# Reading a nanobody interface, step by step

The target is a HypC/HybG/HupF family hydrogenase formation chaperone from Mycobacterium sp.

Target sequence: MCLGIPGQVVRMLDGYNDQVALVDVVGEHRKVNVGMLPEETFAPGDWVIIHMGFVVEKTDKAGAEEAMAGLKLMGSGGGEPEGIN

Starting nanobody, numbered sequentially: QVQLVETGGGLVQAGGSLRLSCAASGRAISEFLVAWFRQAPGTEREFVALINKEGFTLYADSVKGRFVISRDNDKNMAYLQMNSLKSEDTAIYYCGAVGENLFFDFDNLDNYDYWGQGTQVTVSS

In silico complex, binder last:
């Protein structure tokens, strides 16, 4: 599996036919597509793993902490700088 | 590095159809998530549809059921089939592309690596 970033669902967003959630990712809210997991439901507080704006896995707090720890071990510190050089 | 060129825009009567094309050069379109945005005069560029590398799609509610995004990696193309067009669909349509972005937000214009020049779609009543 490619690397994913953990997030916590804030709420589902209107205007996307229930396919988009607002997710807290390292302290910032981002719009994330949940359409790859059509059999799942998403509620505030749920933990997810995100790749390229799509939820690829539902997880729990421990799993999210493991994912974040893995990202920090790779030297990314929560992600590579966006738009640098 | 990468150029995106939109084609297929034009004038069409309400209820009609158009197919927009987004041609990539420089790198394979298979490396990218591709999105279509549009901008009407006096408004901000708004999300229309996207297709990720795996073929999963997302549509804005205003176009769902009428527009179909697709990709043809062999031809290095992405497409937006627009059916049942309305006057509200009049806009300049832009394709955007992004490779890998850990913090990608599809609705954030700054999160796309490449943009085309846009193609005008005008829907008359």
């Amino acid at each position: 599996m490619c690397l994913g970033i953990p997030g916590q669902v804030v709420r589902m967003l209107d205007g996307y036919n229930d396919q988009v959630a607002l997710v807290d990712v390292v302290g910032e809210h981002r719009k994330v597509n949940v359409g790859m997991l059509p059999e799942e439901t998403f509620a505030p507080g749920d933990w997810v793993i995100i790749h390229m704006g799509f939820v690829v896995e539902k997880t729990d707090k421990a799993g999210a902490e493991e994912a974040m720890a893995g990202l920090k071990l790779m030297g990314s510190g929560g992600g590579e700088p966006e738009g640098i050089n | 590095q990468v150029q995106l060129v939109e084609t297929g825009g034009g004038l069409v009567q309400a209820g009609g159809s158009l197919r927009l094309s987004c041609a990539a050069s420089g790198r394979a379109i298979s490396e990218f998530l591709v999105a279509w945005f549009r901008q009407a005069p006096g408004t901000e560029r708004e999300f229309v549809a996207l297709i990720n590398k795996e073929g999963f799609t997302l549509y804005a509610d205003s176009v769902k059921g009428r527009f179909v995004i697709s990709r043809d990696n062999d031809k290095n193309m992405a497409y937006l089939q627009m059916n049942s067009l309305k006057s509200e669909d009049t806009a300049i349509y832009y394709c955007g592309a992004v490779g890998e972005n850990l913090f990608f937000d599809f609705d954030n214009l700054d999160n796309y690596d490449y943009w085309g020049q846009g193609t005008q779609v005008t829907v008359s009543s």

All structures and outcomes here are computed, and none has been measured.

## Step 1: CDR3

Binder Phe106 rests against target Tyr16, Val20 and Lys31. What follows from changing phenylalanine 106 to proline?

Prediction: The variant comes out far behind the starting design, with no reliable pose. Proline removes the aromatic ring and constrains the backbone, and either could unsettle the loop.

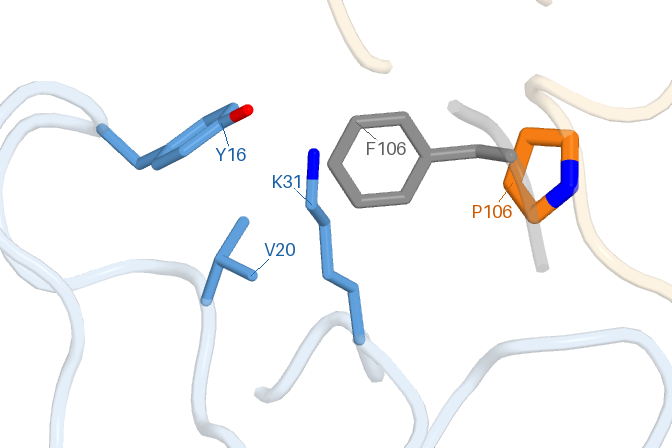
Phenylalanine 106 to proline beside target Tyr16, Val20 and Lys31, with the old side chain gray, the new one orange and target residues blue. In every panel, a dashed line is a polar contact in that particular model; the text counts only contacts that most of the models share.

## Step 2: CDR2 and CDR3

Binder Thr57 grazes target Gln19 and Asn33, while Phe104 contacts target Met52. How do threonine 57 to serine and phenylalanine 104 to histidine fare?

Prediction: The pair comes out about level and is not kept. Both contact patterns persist, suggesting that Met52 accepts a more polar ring.

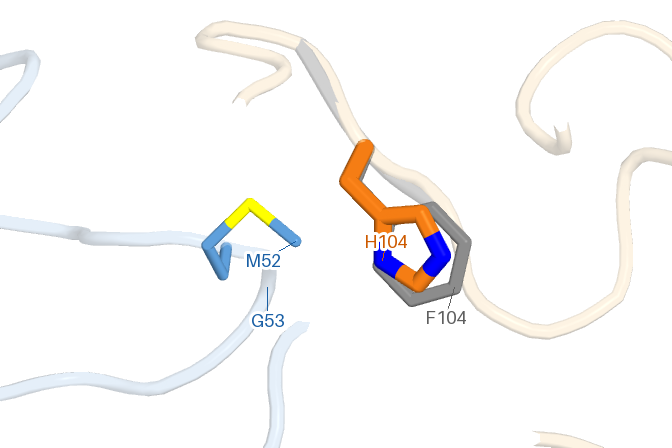
Phenylalanine 104 to histidine, with target Met52 and Gly53.

## Step 3: All three CDRs

Binder Leu33 skims target Met52 and Phe54, Asn52 meets Phe54, Leu58 covers Tyr16, Gln19 and Val20, and Leu102 touches Ile5. What about leucine 33 to valine, asparagine 52 to isoleucine, leucine 58 to serine and leucine 102 to aspartate?

Prediction: Binding is predicted to weaken greatly, and no dependable pose emerges. Losing nonpolar surface at 58 and 102 is a plausible cause, though no replacement is isolated.

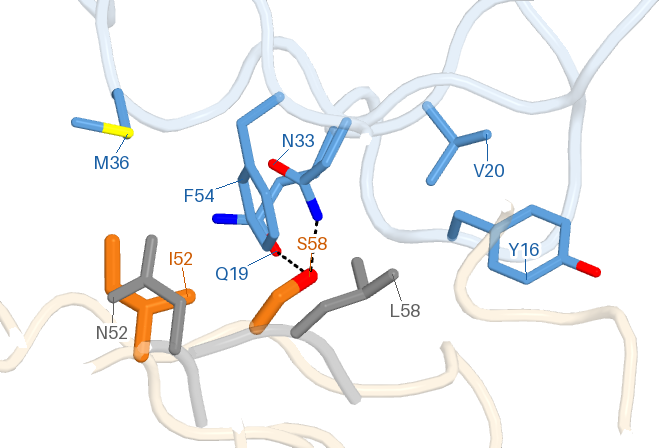
Leucine 58 to serine and asparagine 52 to isoleucine, near target Tyr16, Val20 and Phe54.

## Step 4: CDR3

Binder Asp107 forms a salt bridge with target Lys31. What does aspartate 107 to phenylalanine do?

Prediction: It falls far behind. The ring reaches target Tyr16 and Lys31, but apparently cannot make up for the lost charge pair here.

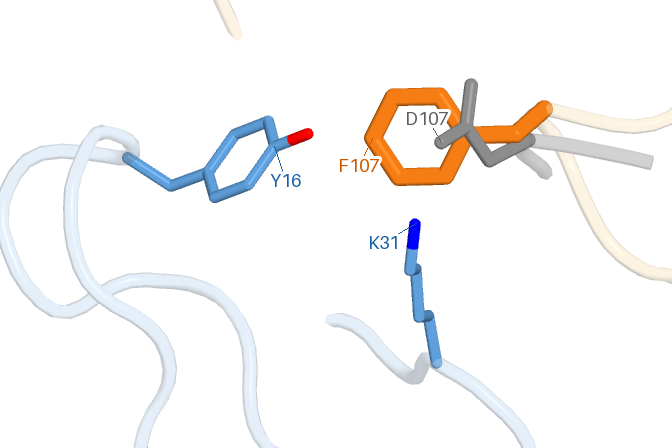
Aspartate 107 to phenylalanine, with target Tyr16 and Lys31.

## Step 5: CDR3

Binder Phe106 spans target Tyr16, Val20 and Lys31. How does phenylalanine 106 to asparagine compare?

Prediction: This replacement is predicted to weaken binding. Asn106 only brushes Lys31, the pose shifts, and binder Phe103 stops resting on target Arg30. The ring probably helps seat this version of the loop.

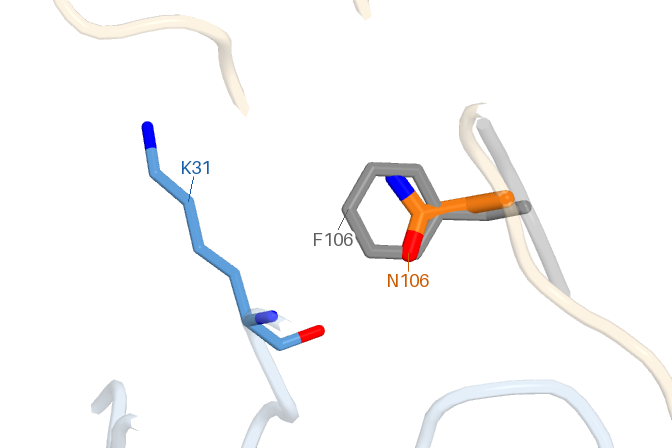
Phenylalanine 106 to asparagine near target Lys31, with the old binder laid onto the new pose.

## Step 6: CDR2 and CDR3

Binder Asn52 lies against target Phe54, and Val98 against target Met52. What comes of asparagine 52 to arginine with valine 98 to leucine?

Prediction: The pair comes out far behind and cannot be placed with confidence. Both side chains grow, so either may crowd the interface.

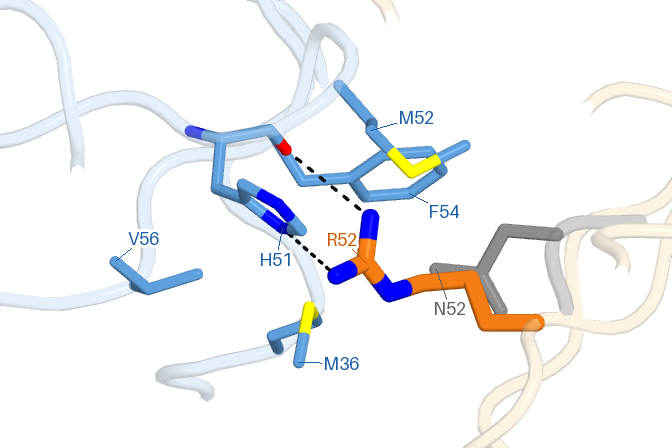
Asparagine 52 to arginine, near target Met36, Met52 and Phe54.

## Step 7: CDR3

Binder Leu102 touches target Ile5, Asp105 grazes Arg30 and Lys31, Phe106 covers Tyr16, Val20 and Lys31, and Asp107 pairs with Lys31. What if we change leucine 102 to lysine, aspartate 105 to tyrosine, phenylalanine 106 to threonine and aspartate 107 to asparagine?

Prediction: Predicted binding weakens sharply, leaving the pose uncertain. The loop loses nonpolar contacts and becomes more positive beside basic target residues, and both may contribute.

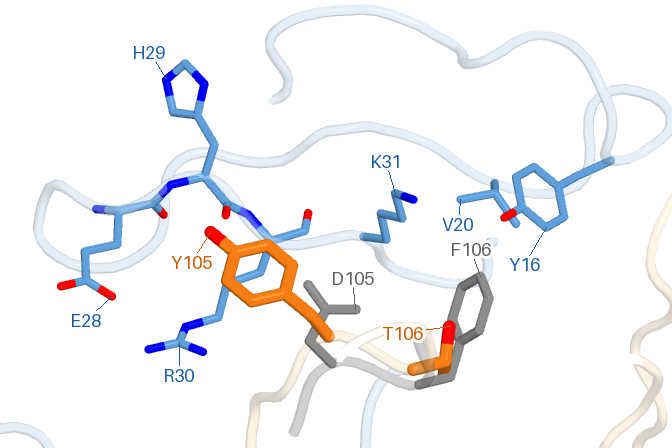
Phenylalanine 106 to threonine and aspartate 105 to tyrosine near target Tyr16, Arg30 and Lys31, with the variant laid onto the earlier pose.

## Step 8: CDR2

Binder Phe56 sits against target Met36 and Phe54. Where does phenylalanine 56 to valine lead?

Prediction: It comes out ahead and becomes the working design. Val56 keeps both partners and adds target Gly35. Binder Glu54 reaches target Met36, and Thr57 and Asp61 gain hydrogen bonds to target Gln19 and Tyr16, although binder Glu100 loses its bond to target His51. The benefit may lie in how the neighbors settle.

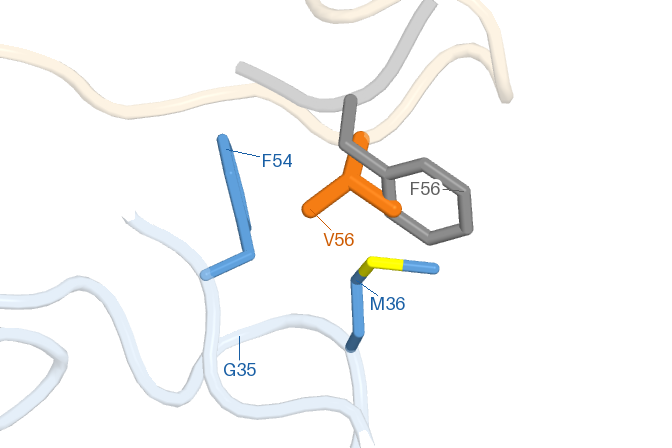
Phenylalanine 56 to valine, with target Gly35, Met36 and Phe54.

## Step 9: CDR3

Binder Phe103 nestles among target Ile5, Val25 and Arg30. What is the effect of phenylalanine 103 to tyrosine?

Prediction: Little changes, and the working design stands. Tyr103 keeps those partners and adds a backbone hydrogen bond to Arg30. The shared ring probably matters more than the hydroxyl.

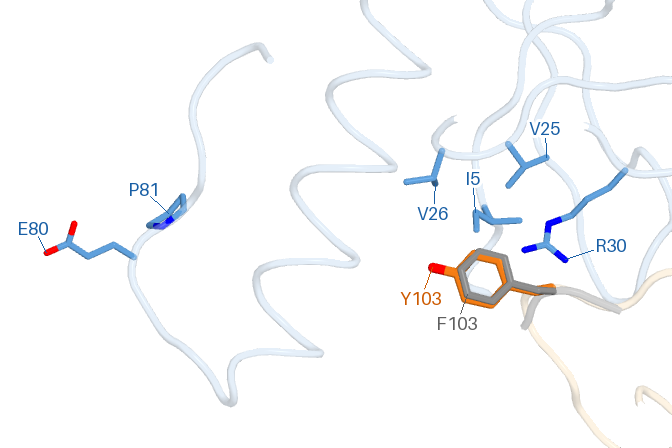
Phenylalanine 103 to tyrosine, near target Ile5, Val25 and Arg30.

## Step 10: CDR3

Binder Asp107 pairs with target Lys31, while Asn111 has no lasting target contact. How do aspartate 107 to tyrosine and asparagine 111 to serine perform?

Prediction: They are predicted to strengthen binding, and both enter the working design. Tyr107 leans on Lys31, and Ser111 stays clear of the target. Binder Asp105 gains a salt bridge with target Arg30, perhaps offsetting the lost one, and Glu100 regains target His51. Neither replacement can be credited alone.

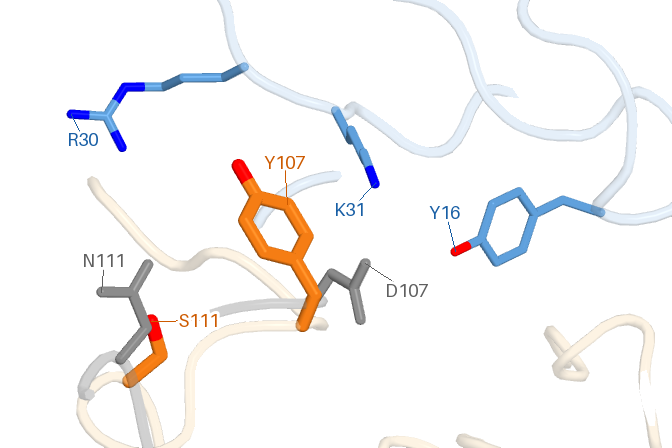
Aspartate 107 to tyrosine and asparagine 111 to serine, with target Tyr16, Arg30 and Lys31.

## Step 11: CDR3

Binder Glu100 hydrogen-bonds to target His51, and Tyr107 leans on target Lys31. What about glutamate 100 to aspartate with tyrosine 107 to phenylalanine?

Prediction: The pair comes out behind. Asp100 merely skims target Met52, while Phe107 contacts Tyr16 and Lys31. Binder Phe106 loses target Tyr16 and Val20, and the Arg30 salt bridge disappears. The two rings may be competing for Tyr16.

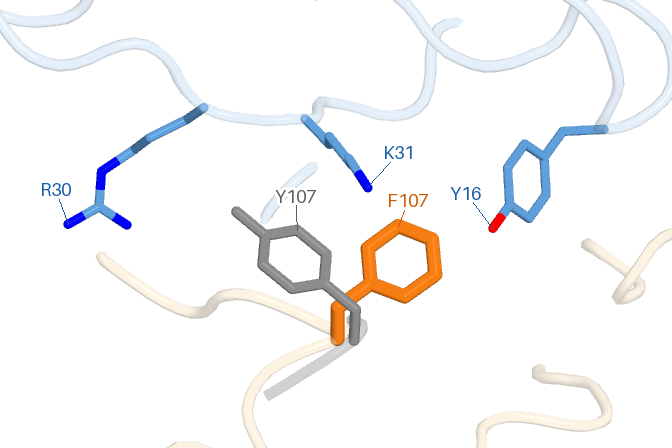
Tyrosine 107 to phenylalanine, with target Tyr16, Arg30 and Lys31.

## Step 12: CDR1 and CDR3

Binder Leu33 skims target Met52 and Phe54, and Phe106 covers target Tyr16, Val20 and Lys31. What results from leucine 33 to glutamine and phenylalanine 106 to glycine?

Prediction: Binding is expected to weaken greatly. Gln33 hydrogen-bonds to the Met52 backbone, but Gly106 holds no steady contact, and binder Leu58 loses target Tyr16 and Gln19. Uncovering that patch likely outweighs the new bond.

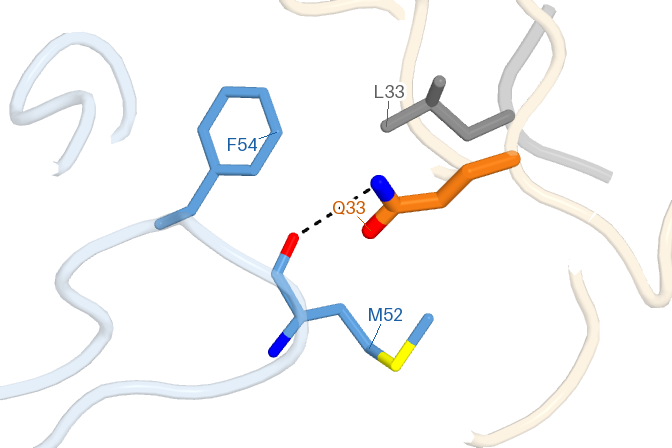
Leucine 33 to glutamine, with target Met52 and Phe54.

## Step 13: All three CDRs

Binder Leu33 grazes target Met52 and Phe54, Tyr59 brushes Tyr16, Phe103 contacts Ile5, and Asp105 pairs with Arg30. How does the design take leucine 33 to arginine, tyrosine 59 to tryptophan, phenylalanine 103 to isoleucine and aspartate 105 to glutamate?

Prediction: It drops far behind, without a credible pose. Charge beside a nonpolar patch or loss of the ring at 103 could be responsible, but the effects cannot be separated.

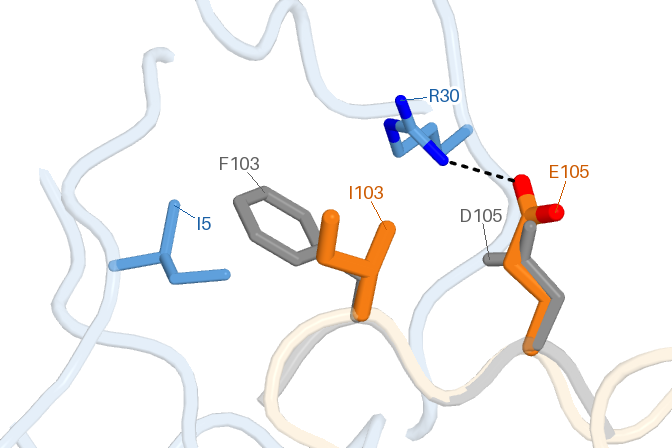
Phenylalanine 103 to isoleucine and aspartate 105 to glutamate, with target Ile5 and Arg30.

## Step 14: CDR2 and CDR3

Binder Val56 touches target Gly35, Met36 and Phe54, and Leu102 touches target Ile5. What follows valine 56 to phenylalanine with leucine 102 to lysine?

Prediction: The variant comes out far behind, its placement unresolved. Earlier designs docked with Phe56, so the charge beside Ile5 is the likelier cause.

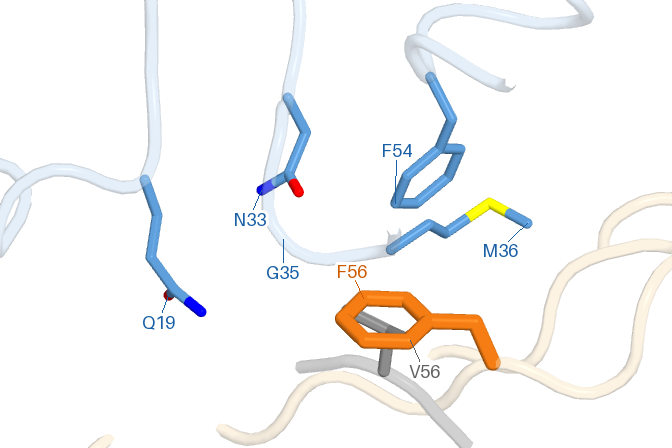
Valine 56 to phenylalanine, near target Gly35, Met36 and Phe54.

## Step 15: CDR2

Binder Val56 meets target Gly35, Met36 and Phe54. What does valine 56 to tyrosine bring?

Prediction: The result is roughly a tie, and valine stays. Tyr56 keeps the same partners. Binder Leu50 gains target Phe54, while Thr57 and Leu58 lose target Gln19. Small size alone therefore seems not to explain step 8.

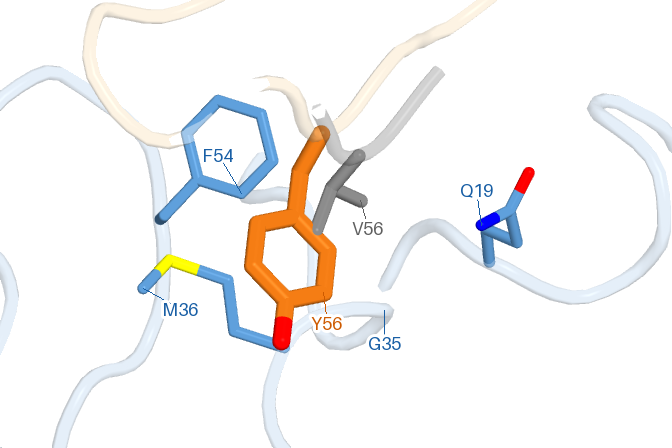
Valine 56 to tyrosine, with target Gln19, Gly35, Met36 and Phe54.

## Step 16: CDR3

Binder Gly99 skims target Met52, Glu100 bonds to His51, Asp105 pairs with Arg30, and Tyr107 leans on Lys31. What happens with glycine 99 to alanine, glutamate 100 to aspartate, aspartate 105 to glutamate and tyrosine 107 to aspartate?

Prediction: The set comes out ahead and becomes the working design. Ala99 and Asp100 only graze Met52. Glu105 lies along Arg30, keeps that salt bridge and hydrogen-bonds to the Lys31 backbone, while Asp107 restores the Lys31 salt bridge. Engaging both basic residues plausibly helps, though the credit stays with the set.

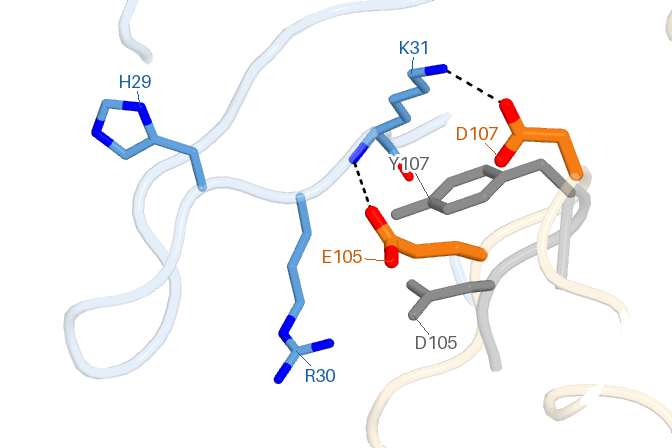
Aspartate 105 to glutamate and tyrosine 107 to aspartate, with target His29, Arg30 and Lys31.

## Step 17: CDR3

Binder Phe103 contacts target Ile5, Val25 and Arg30, and Phe106 contacts target Tyr16, Val20 and Lys31. How do phenylalanine 103 to tyrosine and phenylalanine 106 to asparagine fare together?

Prediction: They come out about even and are not adopted. Tyr103 keeps its partners, and binder Glu105 loses its salt bridge. Asn106 now hydrogen-bonds to Tyr16, which may explain the contrast with step 5.

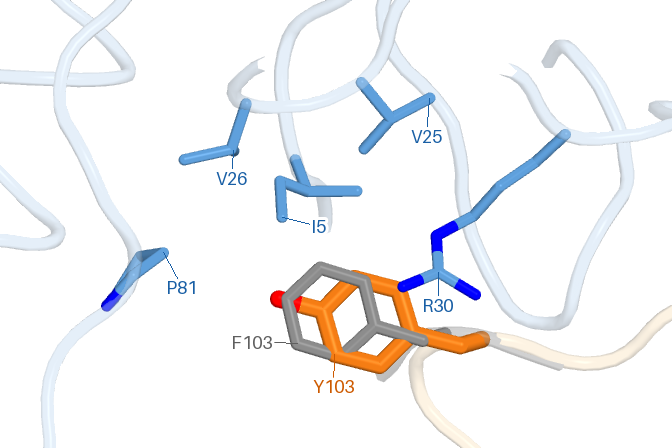
Phenylalanine 103 to tyrosine, near target Ile5, Val25 and Arg30.

## Step 18: CDR2 and CDR3

Binder Val56 rests on target Gly35, Met36 and Phe54, and Leu102 on target Ile5. What of valine 56 to threonine with leucine 102 to isoleucine?

Prediction: Computed binding is essentially unchanged, and the working design stands. Both replacements keep their partners, probably because they are similar in size to the residues they replace.

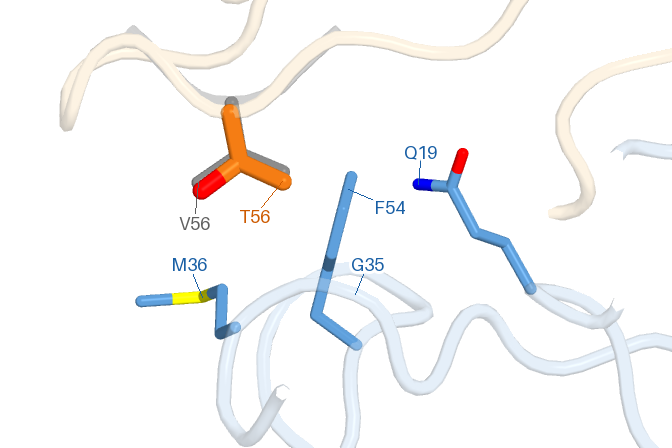
Valine 56 to threonine, with target Gln19, Gly35, Met36 and Phe54.

## What this target wants

The best design comes from step 16. It carries Val56, Ala99, Asp100, Glu105 and Ser111, and comes out far ahead of the start, with a confidently predicted interface.

Final sequence: QVQLVETGGGLVQAGGSLRLSCAASGRAISEFLVAWFRQAPGTEREFVALINKEGVTLYADSVKGRFVISRDNDKNMAYLQMNSLKSEDTAIYYCGAVADNLFFEFDNLDSYDYWGQGTQVTVSS

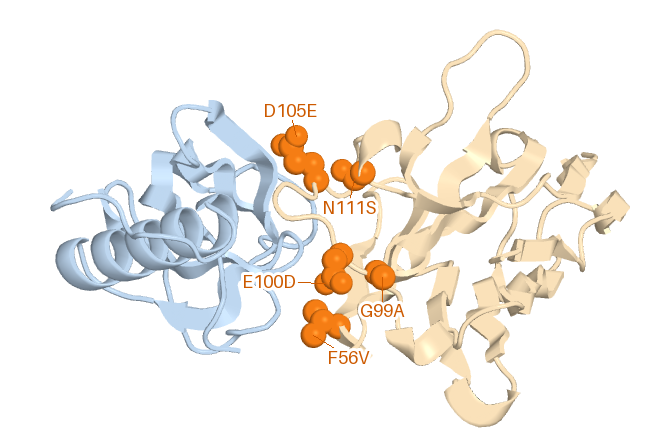
The final complex, with the target pale blue, the binder pale orange and side chains that differ from the start as orange spheres.

The predictions favor nonpolar contacts flanked by acidic residues. In CDR3, leucine or isoleucine at 102 and an aromatic ring at 103 suit target Ile5, while Val98 and a ring at 104 meet target Met52. Phe106 covers target Tyr16, Val20 and Lys31, and Glu105 and Asp107 pair with target Arg30 and Lys31. In CDR2, Leu58 also covers target Tyr16 and Val20, Asn52 meets target Phe54, and valine, threonine or tyrosine fits at 56.

The predictions disfavor proline at 106 and phenylalanine at 107. On evidence from combined replacements only, they also argue against glycine at 106, charge at 102 and arginine at 33 or 52.